# Antibody Fv design against a Deinococcus MarR family regulator

An arginine near the end of a helix marks this site on the target, a DNA-binding MarR family transcriptional regulator from Deinococcus. The binder is an antibody Fv with a heavy chain (HC) and a light chain (LC). All structures and binding outcomes here are computed rather than measured.

Target sequence: MTSPPSSPPTQEQVGRFLASMWRFHRRLKQELDPLLTARHGIDARKFLILRAIQAGQQYPTLLSEHLQIPATLLSRYLDQLTKGGLIERRLDAQDSRRTCLSLTPAGQEVVRDTLDTVYSLTGARLTQLDPQILPALLGALELLTHEDPA

Starting Fv: VH: QVHLVQSGSELKKPGASVKVSCKASGYDDDNYAFKWVRQAPGQGLEWMGWIVHSNGTPAYAQGFTGRFVFSLDTSVDTAFLEISSLKTEDTGIYYCATRGSLDSDEVTASYSLLAVWGRGTLVTVSS VL: QSVLTQPPSASGTPGQSVNISCSGSSSNIGSKSVYWYQQLPGTAPKLLIYRNDYRPSGVPDRFSGSKSDTSASLAISGLRSEDEADYYCATRGSNPEDDLFGGGTKLTVL

The predicted pose of the binder on its target:
């Protein structure tokens, strides 16, 4: 029987993969959350909102759907971020019934500084791998997360 | 209005310990850290580190990872700096500082580095 | 030795202008906001300038900040005797656990 490389993983291997991914995410979050608070006075939810706005989610309705945050909770966070000077709102030039969100220079600095921290923390962990392993890991993750185009 | 109230001055001998307190009031949420700054006599400001109010996670600047311990009592919103095995070179003023509050008149300064300062606690270590 | 370098002293006469420099690197001033603190004799530091060039409420507009490349400057115009103080620049460090202070500049008003 020729079965390269298609032997199905054991249930034990699947379980180890899922637990390891969850543990990696949790450990990274545990390191990042105090830094967000100490450096910027924000929590993880506010950071994700700022990042989504930076990435082009400039309308509250789309942001609510993208982040899976109820509209009333999102509105409260947006009020706090506006009051804190990290975002600004204006009426959409094309449709005065919508508000348009953008980061202020202060908001851009917060996102960039936080991303630098995330990259540094993650990079330190990846440095523990043998150099040959990282390209294979990246290739595997890209394969596992690829959406089928057809 | 956010205020930081620090404990009074301390006179200690080398080898003793000291515990400085910093009580916060006027915050409307837990998303802040107490930051500590030292100023030796005639010297500049020296950053020591921080402790997060929400869960008590500390971090220490290089050079402050030994005899210096940050702690927190969340029931009274008070941070502590403990210095053990005091040396004469520990003499100085110890400040606590935090970010501003969203409810302050200086809203745009609320996310600023060290917007609110305590008055400082003088620690004198002398034989 | 501070990572952020300031002149140890500066001086001027009432009514003149003075600039206090703060030199750093691409990993601090070059990529992060600069803050300025005023420390009057015998008092705690007070936030004077935030995010390079903004003034908190109550700070006179004769105080201004600027930043270019890896350097920052605090300008004080129309000097007054009450401006005699120590001035510190500050920024976030590249190490996420660290903040950075300049060595301080003692301003004397003659």

Numbering is sequential along each chain, and residues without an HC or LC label belong to the target. Initially, LC CDR3 meets the arginine, Arg39, while HC Trp50 and Val52 cover the patch around Pro34. LC CDR1 faces Glu109, Arg112 and Asp113. Each candidate is built on and compared with the template, the best design so far.

Candidate 1. In this model, LC S31Y appears to leave the Fv better at binding the target. The CDR1 serine offers only a backbone hydrogen bond to Arg112. Tyrosine keeps that bond, packs against Arg112 and Asp116, and hydrogen bonds to Asp116. Its longer reach probably explains the gain, and this becomes the template.

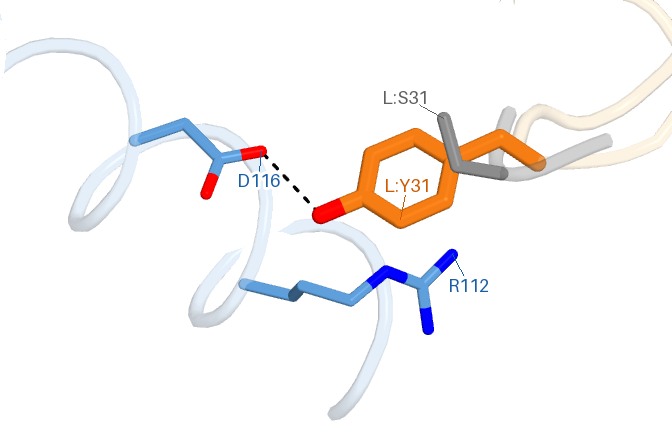
LC S31Y beside Arg112 and Asp116, with the old side chain gray, the new one orange and target residues blue. Dashes in these pictures mark polar contacts in a single prediction; the text follows the consensus of the predictions, so the two can differ.

Candidate 2. Introduce LC S33R/G93E and what you get is a steep decline in predicted binding. In the template, LC Ser33 hydrogen bonds to Glu109 through both side chain and backbone, and the LC Gly93 backbone bonds to Arg39. The new charges look complementary, yet no reliable pose emerges. Either larger side chain might crowd these close contacts. The template stays.

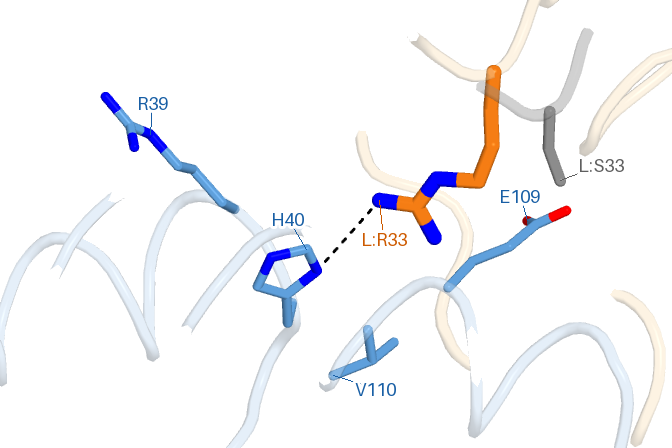
LC S33R with Arg39, His40, Glu109 and Val110.

Candidate 3. Predicted binding after LC R92L: improved. The CDR3 arginine packs against Arg39 and His40 and bonds to the Arg39 backbone, but puts one positive charge near another. Leucine retains only the packing on Arg39. Removing the repulsion plausibly outweighs the lost contacts, and the substitution is carried forward.

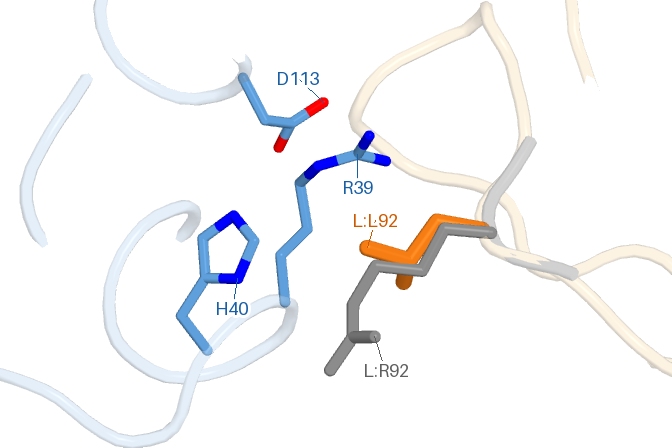
LC R92L with Arg39, His40 and Asp113.

Candidate 4. The LC S33E variant is expected to lose much of its affinity. It has no dependable pose, and replaces the serine that bonds to Glu109 with a longer, negative side chain. Since oppositely charged arginine also fares poorly in candidate 2, size may matter alongside charge. The template keeps its serine.

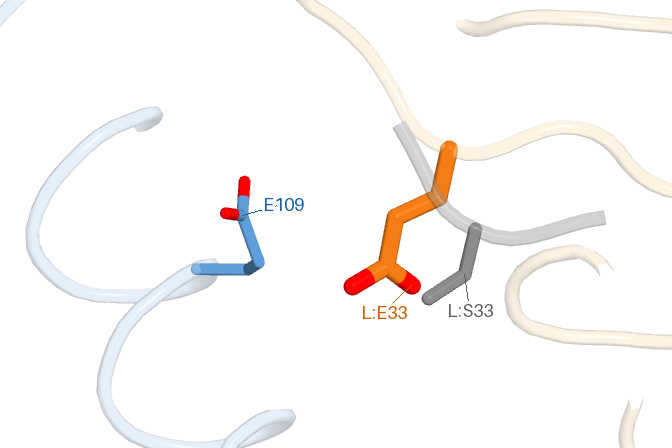
LC S33E beside Glu109.

Candidate 5. HC S110K with LC S33D/L92R appears, in the model, to leave the Fv far worse at binding. The HC CDR3 lysine packs on Gly84, which serine only grazes. However, LC Asp33 trades the Glu109 hydrogen bonds for a like-charge encounter, and LC Arg92 again puts positive charge beside Arg39. LC Pro96 also loses its hold on Arg39. Both repulsions are plausible causes, and none of the substitutions is kept.

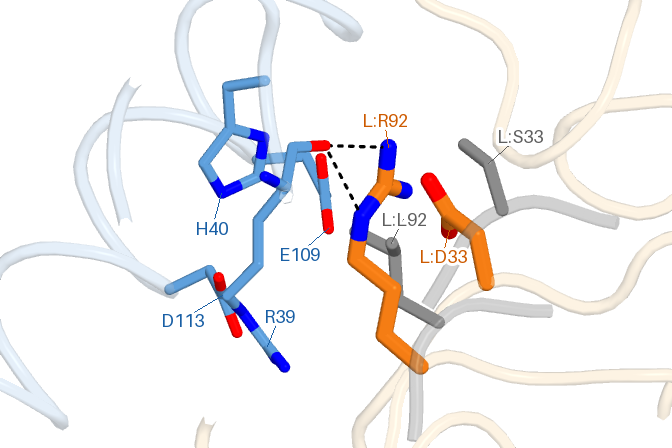
LC S33D/L92R with Arg39, His40, Glu109 and Asp113.

Candidate 6. Introduce LC L92I and predicted binding falls sharply. Leucine rests against Arg39, whereas its isomer yields no trustworthy pose. Isoleucine branches right next to the backbone, unlike leucine or the original arginine, so the problem may be shape or loop conformation. Leucine stays.

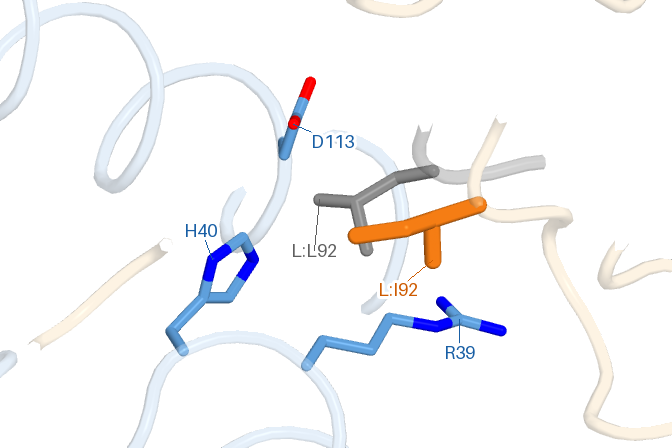
LC L92I with Arg39, His40 and Asp113.

Candidate 7. Computed binding after HC D103N with LC K32R/Y54K: improved. In LC CDR1, arginine extends the lysine's salt bridge with Asp113 to include Asp116, though it still sits near Arg39. HC position 103 only brushes Lys83 before and after, and LC position 54 has no lasting contact. Elsewhere, HC Asn31 gains contacts with Ile42 and Lys46, while LC Ser33 loses its backbone bond to Glu109. The extra salt bridge may help, but its share is not isolated. All three enter the template.

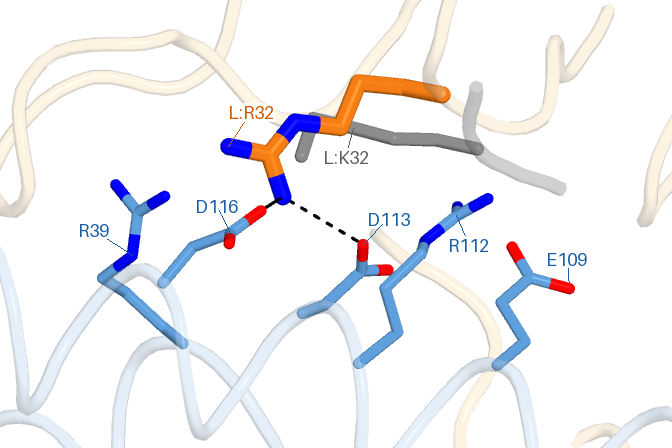
LC K32R with Arg39, Glu109, Arg112, Asp113 and Asp116.

Candidate 8. The variant carrying HC N31Y and LC R32N/R51V is predicted to lose a great deal of affinity. No convincing pose remains. It replaces three polar contributors: HC Asn31 in CDR1 bonds to Asp43 and Lys46, LC Arg32 pairs with Asp113 and Asp116, and LC Arg51 in CDR2 pairs with Glu109. Any of these losses could matter, and the template stands.

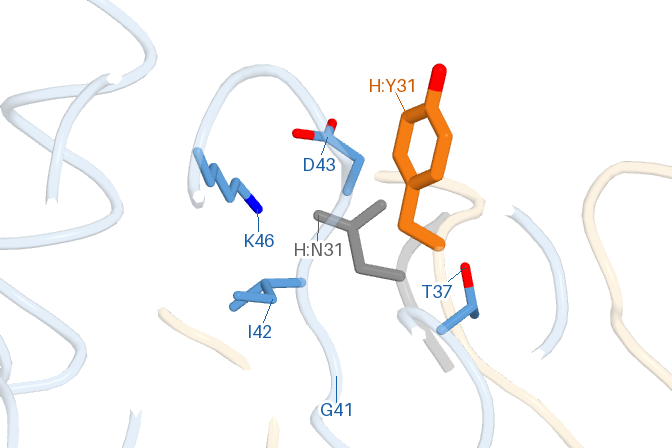
HC N31Y with Thr37, Gly41, Ile42, Asp43 and Lys46.

Candidate 9. In this model, HC V52F/R99N with LC R51M appears to make a much poorer binder. The pose is again unresolved. HC Val52 in CDR2 fits against Pro34 and Thr37, where phenylalanine may be too bulky, while HC Arg99 only skims Gly41. Methionine cannot reproduce the salt bridge from LC Arg51 to Glu109. The effects cannot be separated, and the set is dropped.

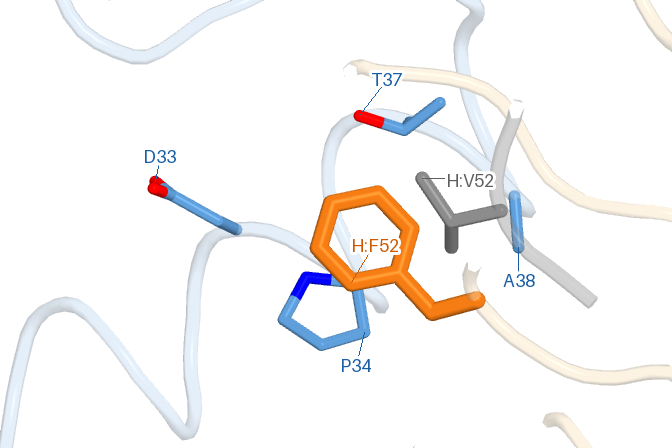
HC V52F with Asp33, Pro34, Thr37 and Ala38.

Candidate 10. Introduce HC N31E with LC N95T and the prediction is a large decline in binding. Glutamate gives up asparagine's hydrogen bonds to Asp43 and Lys46 and brings negative charge next to Asp43. In LC CDR3, threonine loses the backbone bond to Arg39. Three salt bridges elsewhere also disappear, suggesting a wider disturbance. The template is unchanged.

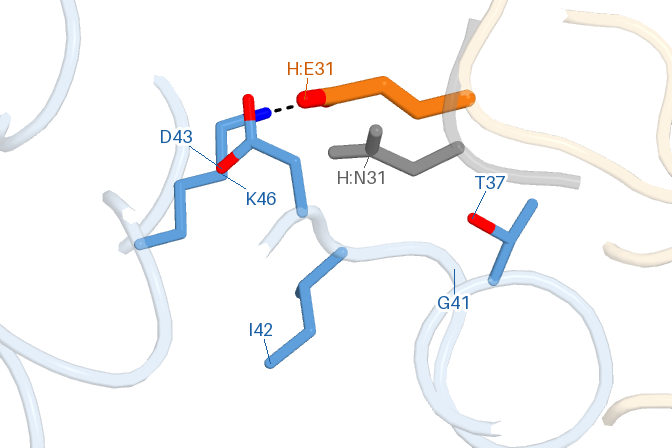
HC N31E with Thr37, Gly41, Ile42, Asp43 and Lys46.

Candidate 11. Modelled binding after HC N31F: greatly reduced. Phenylalanine packs on Asp43 but loses both hydrogen bonds and the Ile42 contact. This lone substitution suggests that a large nonpolar ring suits this charged loop region poorly. Asparagine is retained.

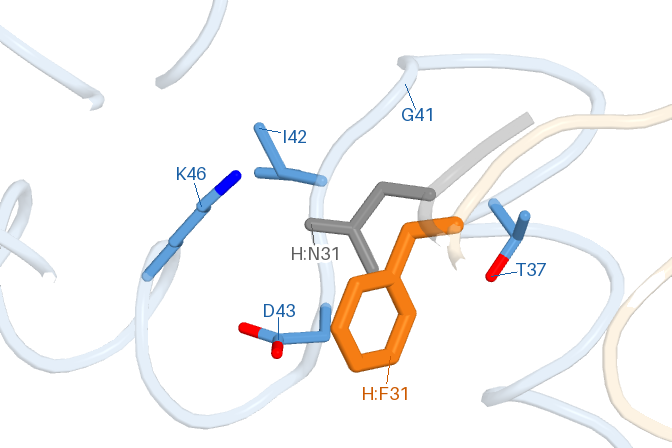
HC N31F with Thr37, Gly41, Ile42, Asp43 and Lys46.

Candidate 12. The LC Y31F variant is expected to keep roughly the template's affinity. Removing the hydroxyl costs the hydrogen bond to Asp116, while the backbone bond to Arg112 and the packing on both residues survive. The benefit in candidate 1 therefore seems to come mainly from packing. Tyrosine stays in the template.

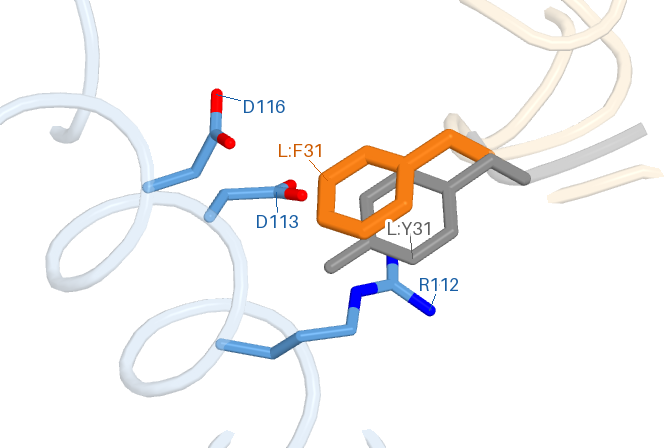
LC Y31F with Arg112, Asp113 and Asp116.

Candidate 13. HC V107S with LC E97V appears to leave the Fv better at binding in the model. Neither new CDR3 residue makes steady contact, and the old ones offer little beyond a glancing touch of LC Glu97 on Arg39. Elsewhere, HC Arg99 now bonds to the Arg39 backbone and packs on His40, and LC Ser33 regains its backbone bond to Glu109. HC Asn31 lets go of Asp43, so that bond seems dispensable. The benefit may be indirect, through loop positioning. Both substitutions join the template.

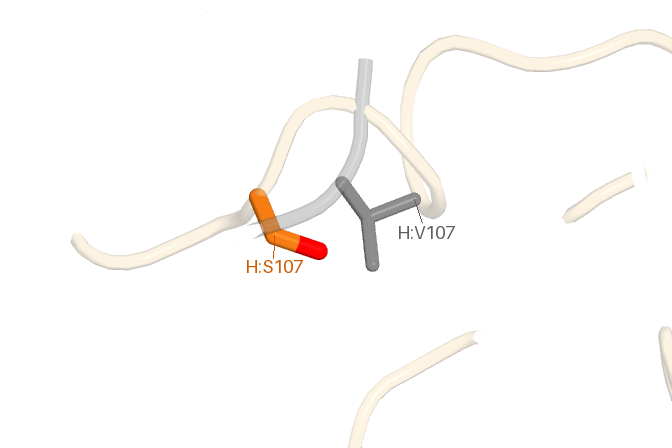
HC V107S, with the old binder laid onto the new pose and no target residue close enough to draw.

Candidate 14. Introduce HC N31F with LC N95Y/P96Y and what you get is a predicted decline in binding. HC Phe31 packs on Asp43, which asparagine now scarcely reaches. LC Tyr95 loses the backbone bond to Arg39. LC Tyr96 keeps proline's bond to Arg39 and packing on Leu35, but swaps Thr117 packing for Arg39. HC Arg99 also loses its new contacts. The weakened network around Arg39 may contribute, as may the phenylalanine. The template holds.

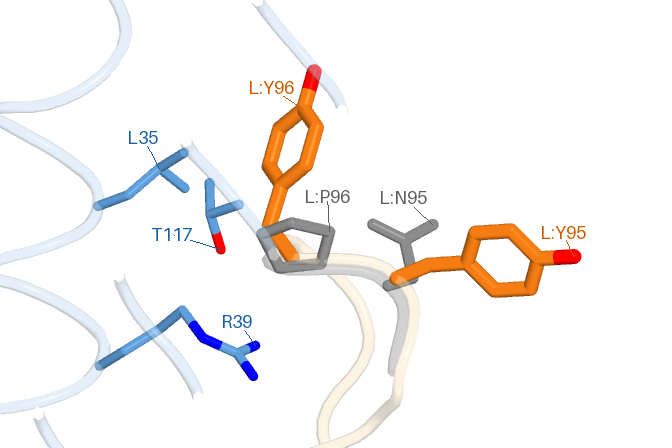
LC N95Y/P96Y with Leu35, Arg39 and Thr117.

Candidate 15. Predicted binding after HC L102F: essentially unchanged. Both CDR3 side chains pack on Gln80 and Gly84. Phenylalanine loses leucine's packing and backbone bond with Lys83, but HC Thr108 gains a backbone bond there, which may compensate. The template keeps leucine.

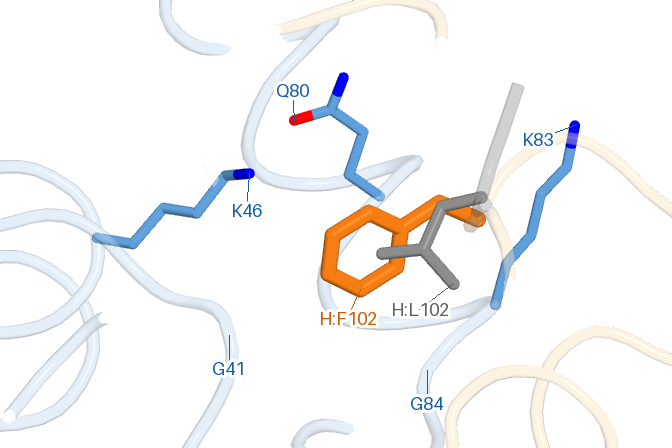
HC L102F with Gly41, Lys46, Gln80, Lys83 and Gly84.

Candidate 16. The LC Y31R variant should, by prediction, about match the template's affinity. Arginine preserves the backbone bond and packing with Arg112, and replaces tyrosine's Asp116 contacts with a salt bridge. It also brings like charge near Arg112, so attraction and repulsion may cancel. Tyrosine remains.

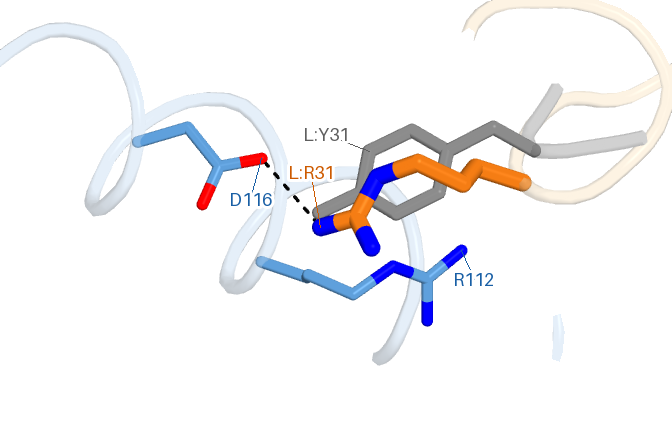
LC Y31R beside Arg112 and Asp116.

The best design is candidate 13, carrying HC D103N/V107S and LC S31Y/K32R/Y54K/R92L/E97V. It has a confidently modelled interface and is predicted to bind far better than the starting Fv.

Final Fv: VH: QVHLVQSGSELKKPGASVKVSCKASGYDDDNYAFKWVRQAPGQGLEWMGWIVHSNGTPAYAQGFTGRFVFSLDTSVDTAFLEISSLKTEDTGIYYCATRGSLNSDESTASYSLLAVWGRGTLVTVSS VL: QSVLTQPPSASGTPGQSVNISCSGSSSNIGYRSVYWYQQLPGTAPKLLIYRNDKRPSGVPDRFSGSKSDTSASLAISGLRSEDEADYYCATLGSNPVDDLFGGGTKLTVL

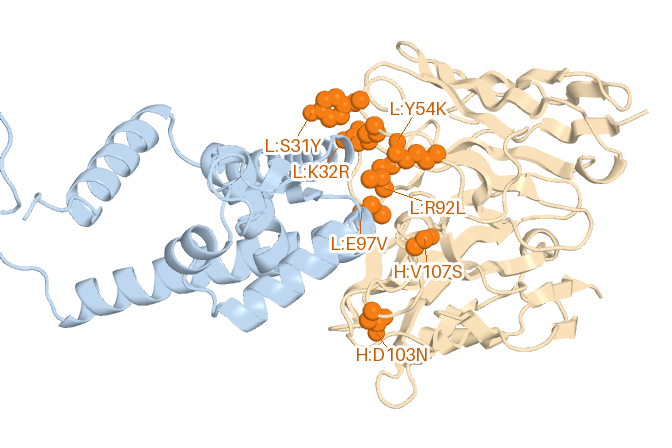
The final complex, with the target pale blue, the binder pale orange and side chains that differ from the start as orange spheres.

The predictions favor surrounding Arg39 with backbone hydrogen bonds from LC Gly93, Asn95 and Pro96, with leucine packing against it at LC position 92. Along the helix from Glu109 to Asp116, they favor a small, neutral serine at LC 33, a positive side chain at LC 32 and a large one at LC 31, where tyrosine, phenylalanine and arginine serve about equally.

HC Trp50 and Val52 supply hydrophobic cover around Pro34, and HC Arg99 and Tyr111 engage the stretch from Arg39 to Gly41, though none of these is tested alone. Leucine or phenylalanine suits HC 102 against Gln80 and Gly84.

The clearest things to avoid, according to the models, are glutamate at LC 33, isoleucine or a return to arginine at LC 92, and phenylalanine at HC 31. Other charged residues at LC 33, tyrosine or glutamate at HC 31, and loss of LC Arg51 also accompany poor predictions, but only in combination with further substitutions.